The starting design is a 122-residue nanobody, and its target is a HEPN domain-containing protein from Pseudomonadota. As it stands, the nanobody settles into no reliable position on the target. All structures and binding outcomes here are computed predictions, not measurements.

Target: MADLEHASSLLRMAHKDFNALVGMQGNSLFVDEIFGFHVQQAVEKALKAWLCICGGDGYPMTHELARLFTLLENQGEEVEPFWSLVQYTMFAVQARYEEGVADMDEPIDRAAEIRNVLTLLTCVEKLMVSKPLA

Starting design: QVQLVESGGGLVQAGGSLRLSCAASGRTSSIMAMGWFRQAPGKERDIVAAILLILGNTYYADSVKGRFTISRDNAKNTVYLQMNSLKPEDTAVYYCNAIVFPRSGSSADDSWGQGTQVTVSS

Computed backbone of the complex, before any changes:
Amino acid sequence: MADLEHASSLLRMAHKDFNALVGMQGNSLFVDEIFGFHVQQAVEKALKAWLCICGGDGYPMTHELARLFTLLENQGEEVEPFWSLVQYTMFAVQARYEEGVADMDEPIDRAAEIRNVLTLLTCVEKLMVSKPLA
Amino acid sequence: QVQLVESGGGLVQAGGSLRLSCAASGRTSSIMAMGWFRQAPGKERDIVAAILLILGNTYYADSVKGRFTISRDNAKNTVYLQMNSLKPEDTAVYYCNAIVFPRSGSSADDSWGQGTQVTVSS
Repeated sequence: MADLEHASSLLRMAHKDFNALVGMQGNSLFVDEIFGFHVQQAVEKALKAWLCICGGDGYPMTHELARLFTLLENQGEEVEPFWSLVQYTMFAVQARYEEGVADMDEPIDRAAEIRNVLTLLTCVEKLMVSKPLA
Repeated sequence: QVQLVESGGGLVQAGGSLRLSCAASGRTSSIMAMGWFRQAPGKERDIVAAILLILGNTYYADSVKGRFTISRDNAKNTVYLQMNSLKPEDTAVYYCNAIVFPRSGSSADDSWGQGTQVTVSS
């Protein structure tokens, strides 16, 4: 059974992270590590909300975006448009490891990532609204 | 797919107002959100405002909050941006954008209008 109340709660928190992205877009005082952290947070919450919509609250407590994407694919969900967002796992504050991950060589394209995150959020909201009125 | 046509730009004095319109045509039932972006010379396209058409939530860049209002006309598949208290830093080309479902990874450019120039003189 879908847990739409929990999904809605996760989406509200993801929108707060999205608002932070919008606020940082034109402000060079916010470094890409901070911007990337909020991208990761928004995406994580959106994917967890998506999993709640699919059939309950069985998602792991993880910051690894690839794991959440894989769980959604195993449920038959079409997540391919969003796979590039997996790269933002390295910005998670709670990463199991102190992030000796490959640093990004290029600055984040903030406008592009804002569009990518907004697209993900709106896709999850549409799925939530479509599900359980019956 | 979806075609977007912007209108309403122009030259205005600082402190003035403009109203932009974006009319959508084509497969409009697939649109989930519409928004406005702007691009000043030498800069990226930055989000200005967005409206989610299913739930009605709105988003604004901090630089325009309280001055700009995004709204929709349900009957006409049209989104508006009311721009009040305009400042010279609002000068840019304003683009309408539509987010459609289902998403293909390359659809973003297909969802843009041609842009309308807004110039705010001091």

Residues are numbered sequentially along each chain, without an antibody numbering scheme. Every edit is to the binder.

## Round 1: S107R

The S107R variant seems, by prediction, to bind more strongly than the starting design. Where the Ser107 design had no settled pose, Arg107 in CDR3 forms a salt bridge with the target's Glu80. A long, positive side chain reaching an acid plausibly helps the binder find its place. The edit is kept.

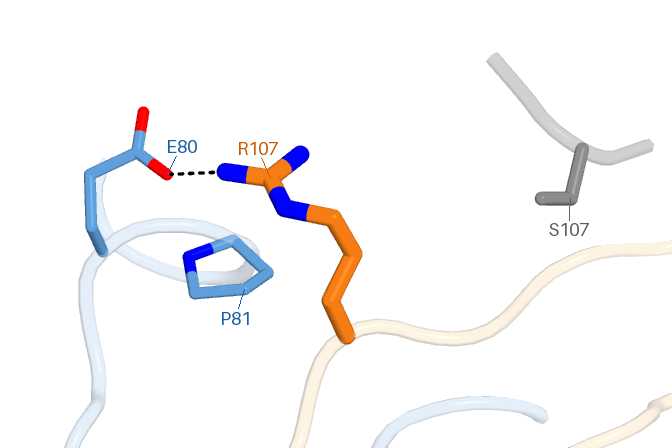
S107R near the target's Glu80 and Pro81, with the old binder laid onto the new pose, the old side chain gray, the new one orange and target residues blue. The close-ups each come from a single predicted structure, whose polar contacts are dashed; the description keeps to bonds found in a majority of the models.

## Round 2: Y59M

Y59M is expected to lower affinity sharply. Tyr59 in CDR2 hydrogen-bonds to the target's His15 and lies against His15, Phe18 and Asn19. With methionine, the binder's position becomes uncertain again, suggesting that the ring, its hydroxyl or both help anchor it. Tyr59 stays.

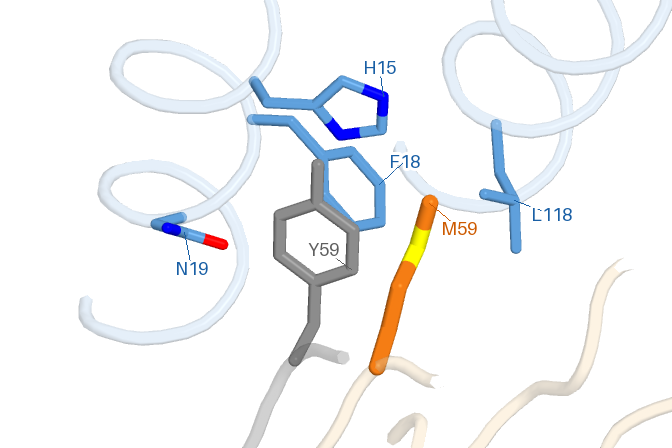
Y59M beside the target's His15, Phe18, Asn19 and Leu118.

## Round 3: L55I

With L55I, the predicted association is strongly disfavored relative to the best design so far. Leu55 in CDR2 rests against the target's Glu125, while the isoleucine variant cannot be placed reliably. Isoleucine is the same size but branches closer to the backbone, which this loop may accommodate poorly. The edit is dropped.

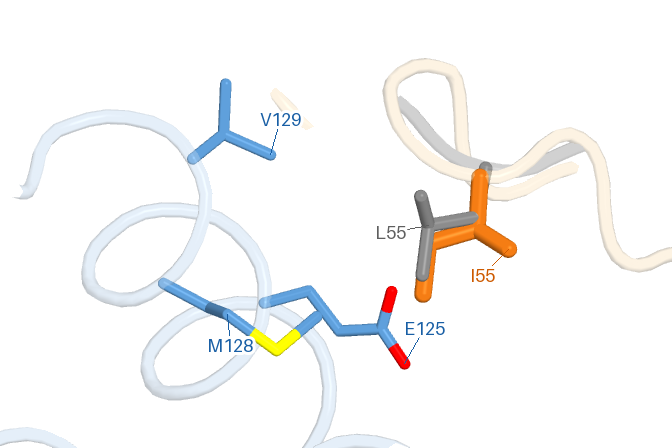
L55I beside the target's Glu125, Met128 and Val129.

## Round 4: N57R

With N57R, the binder is expected to bind about as tightly as before. Asn57 in CDR2 only grazes the target's His15, whereas arginine leans on it and forms a salt bridge with the target's Glu125. Meanwhile, the binder's Ser106 loses contact with the target's Trp50, so gains and losses may cancel. Asn57 stays.

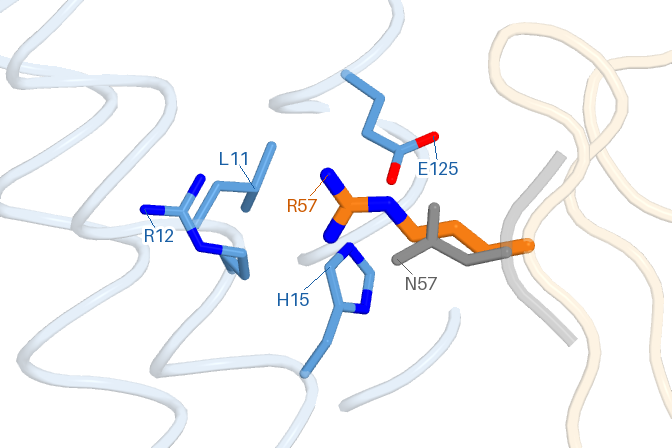
N57R among the target's Leu11, Arg12, His15 and Glu125.

## Round 5: D110E

Next comes D110E, predicted to give a much tighter binder than the best design so far. Asp110 in CDR3 both presses against the target's Arg115 and forms a salt bridge with it; glutamate keeps just the bridge.

The gains lie elsewhere in the loop. The backbone of Gly105 now hydrogen-bonds to the target's Lys126, while Ser106 nestles against the target's Glu78 and bonds to it through its own backbone. Glutamate's extra carbon may let CDR3 settle better while preserving the charge pair. The edit joins S107R.

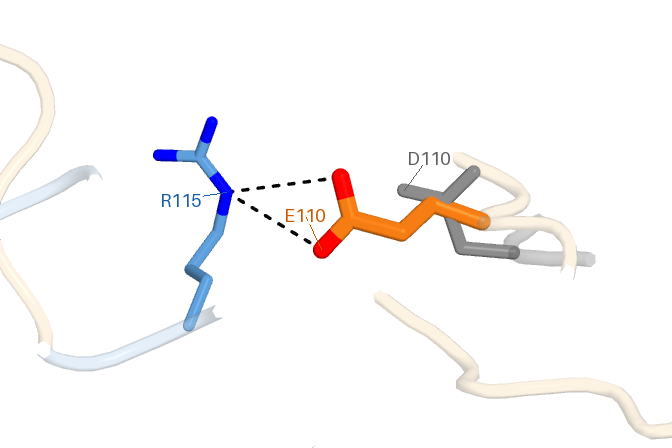
D110E beside the target's Arg115.

## Round 6: F101L

F101L makes the modelled binding far worse. Phe101 in CDR3 covers Thr122, Cys123 and Lys126 on a target helix, but leucine only brushes Cys123 and Lys126. The hydrogen bonds from the binder's Gly105 and Ser106 to the target's Lys126 and Glu78 also disappear. The broad ring may both cover the helix and brace the loop. Phe101 stays.

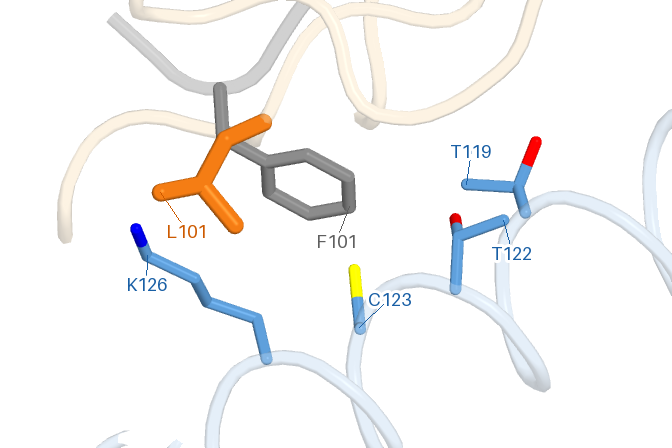
F101L beside the target's Thr119, Thr122, Cys123 and Lys126.

## Round 7: M32E

The M32E variant is predicted to bind less strongly than the best design so far. Met32 in CDR1 lies against the target's Thr122 and Lys126. Glutamate keeps these contacts and adds a salt bridge to Lys126.

However, the binder's Gly105 and Ser106 lose their backbone hydrogen bonds, and its Ile54 loses contact with the target's Glu125. In this design, the new charge pair apparently fails to repay the disruption around it. The edit is dropped.

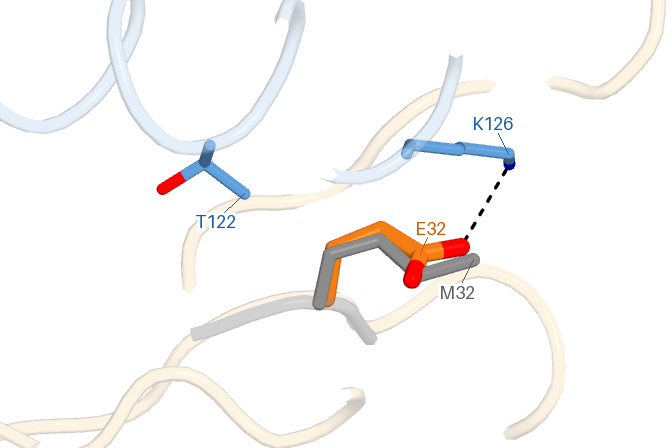
M32E beside the target's Thr122 and Lys126.

## Round 8: Y59L

Y59L is expected to lower affinity. Leucine touches the target's Phe18 and Val22 but gives up tyrosine's hydrogen bond to His15 and its packing against His15 and Asn19. The binder's framework residue Ile47 also stops packing against the target's Gln25. Together with the methionine result, this suggests that a hydrophobic side chain alone is not enough here. Tyr59 stays.

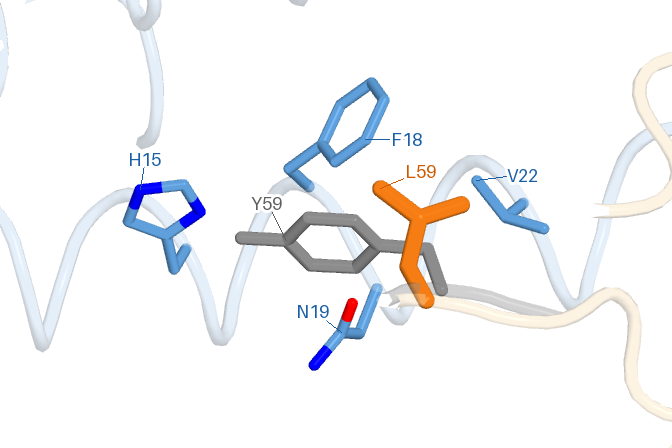
Y59L beside the target's His15, Phe18, Asn19 and Val22.

## Round 9: I54Y

For the binder carrying I54Y, the computed association is far less favorable than for the best design so far. Ile54 in CDR2 fits against the target's Glu125, Lys126 and Val129, while tyrosine retains only Val129. The backbone hydrogen bonds from the binder's Gly105 and Ser106 are lost too. The ring is probably too bulky for this spot, and the edit is dropped.

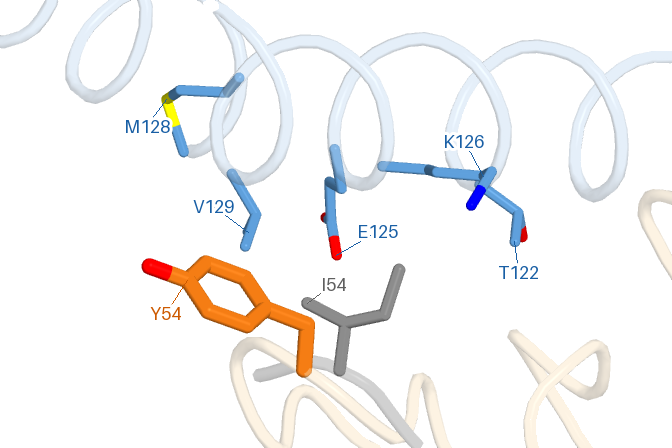
I54Y beside the target's Thr122, Glu125, Lys126 and Val129.

## Round 10: F101G

With F101G, the binder is expected to bind much less tightly. Removing the ring leaves only a faint contact with the target's Lys126. The binder's Met32 and Leu52 pick up contacts with the target's Cys123 and Thr122, respectively, but this evidently does not compensate. The backbone bonds from Gly105 and Ser106 vanish, as does the contact between framework Asp62 and the target's Gly23. Phe101 stays.

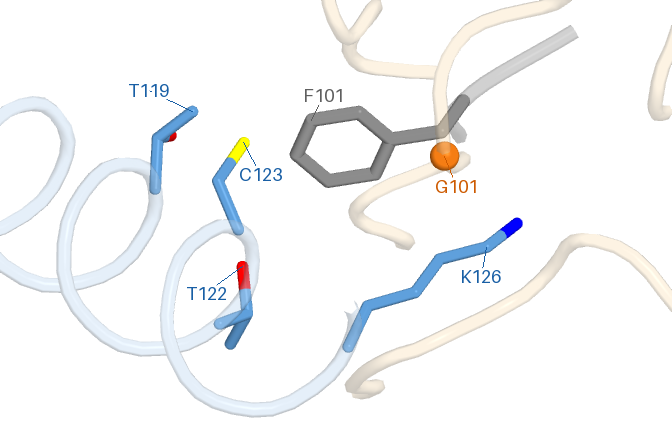
F101G beside the target's Thr119, Thr122, Cys123 and Lys126.

## Round 11: F101V

This round evaluates F101V, which yields a looser binder in the prediction. Valine holds on to the target's Lys126 but not Thr122 or Cys123, although the binder's Ile99 now reaches Thr122. The binder's Gly105 loses its hydrogen bond, and Ser106 no longer packs against the target's Glu78.

Valine is smaller than leucine yet fares less badly, so size alone does not order these results. The edit is dropped.

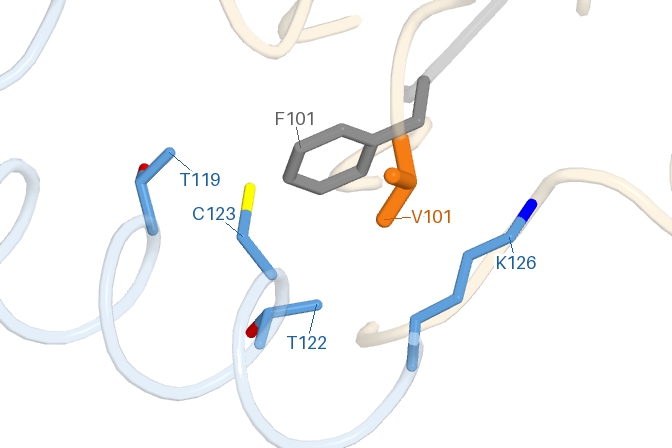
F101V beside the target's Thr119, Thr122, Cys123 and Lys126.

## Round 12: L55Y

L55Y makes little difference to predicted binding. Tyrosine keeps leucine's contact with the target's Glu125 and extends to Val129. There is apparently room for a ring, which fits the idea that isoleucine's difficulty was its early branching, a feature neither leucine nor tyrosine has. With no clear gain, Leu55 stays.

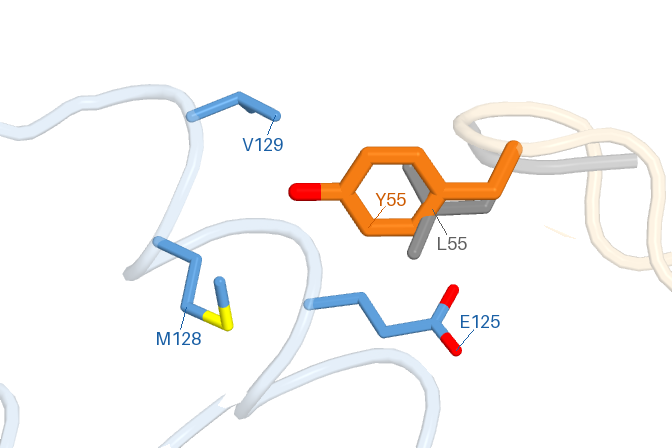
L55Y beside the target's Glu125, Met128 and Val129.

## Round 13: L52I

In the model, the L52I variant binds more strongly than the best design so far. Leu52 in CDR2 rests on the target's Leu118, whereas isoleucine also meets Thr122 and Glu125 along the same helix. The binder's Tyr59 gains a contact with the target's Val22.

The same swap that was so costly at position 55 seems to improve the fit here, so even a conservative edit depends on its surroundings. L52I joins S107R and D110E.

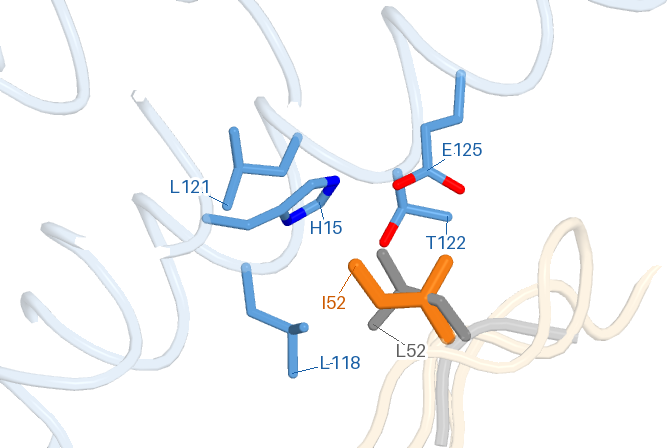
L52I beside the target's Leu118, Leu121, Thr122 and Glu125.

## Round 14: F101L

F101L, now on the design containing Ile52, is expected to lower affinity. This time leucine contacts the target's Thr122, Cys123 and Lys126, just as phenylalanine does. The binder's backbone hydrogen bond to Lys126 is lost at Gly105 and gained at Pro102. These contacts do not readily explain the drop, though every replacement of Phe101 has cost the Gly105 bond. Phe101 stays.

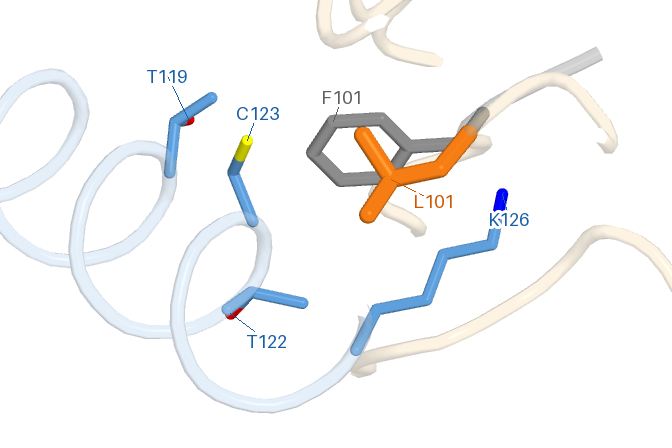
F101L in the Ile52 design, beside the target's Thr119, Thr122, Cys123 and Lys126.

## Round 15: M32E

With M32E on the Ile52 design, the predicted association is on par with the best design so far. Glutamate keeps methionine's contact with the target's Lys126 but loses Thr122. It forms no salt bridge this time, and the neighboring contacts survive. Its cost seems to depend on whether the surrounding loops are disturbed, but it helps in neither setting. Met32 stays.

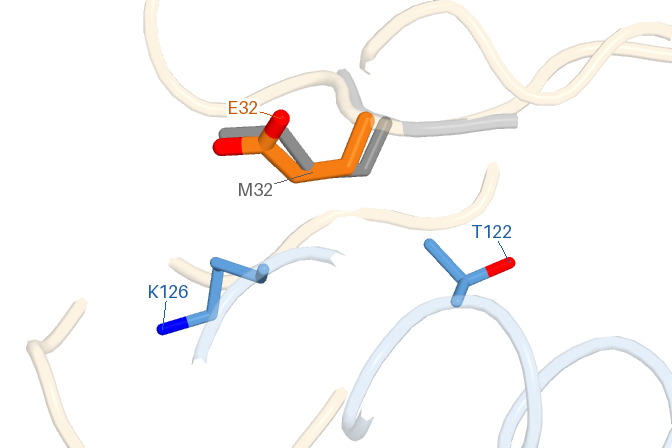
M32E in the Ile52 design, beside the target's Thr122 and Lys126.

## The best design and what the target wants

The best design overall carries S107R, D110E and L52I. It has a confidently modelled interface and is predicted to bind far better than the starting design.

Final design: QVQLVESGGGLVQAGGSLRLSCAASGRTSSIMAMGWFRQAPGKERDIVAAIILILGNTYYADSVKGRFTISRDNAKNTVYLQMNSLKPEDTAVYYCNAIVFPRSGSRADESWGQGTQVTVSS

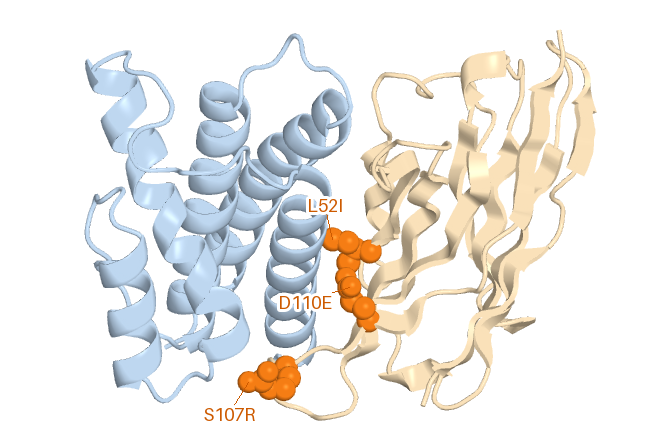
The whole final complex, with the target pale blue, the binder pale orange and the side chains that differ from the start as orange spheres.

The predictions favor close, hydrophobic coverage of the target helix running from Ile114 to Val129. On the binder, that means isoleucine at 52 and 54 and phenylalanine at 101, supported by Met32, Leu55 and Ile99. On the target's other contacted helix, they favor the ring and hydroxyl of the binder's Tyr59 at His15. The framework contributes too, with Asp46 and Ile47 bonding to the target's Gln25, and Asp62 to Gly23.

In CDR3, the predictions favor glutamate at 110, paired with the target's Arg115, against which the binder's Phe37 and Trp112 also pack. They also favor preserving the hydrogen bonds from Ser104 and Gly105 to the target's Lys126, and from Ser106 to Glu78. Arg107 helps establish a pose, though its salt bridge is not among the final contacts.

The predictions argue against smaller side chains at 101, aliphatic replacements at 59, tyrosine at 54 and isoleucine at 55. Extra salt bridges from positions 32 and 57 bring no predicted gain, so a new contact should be judged together with whatever it displaces.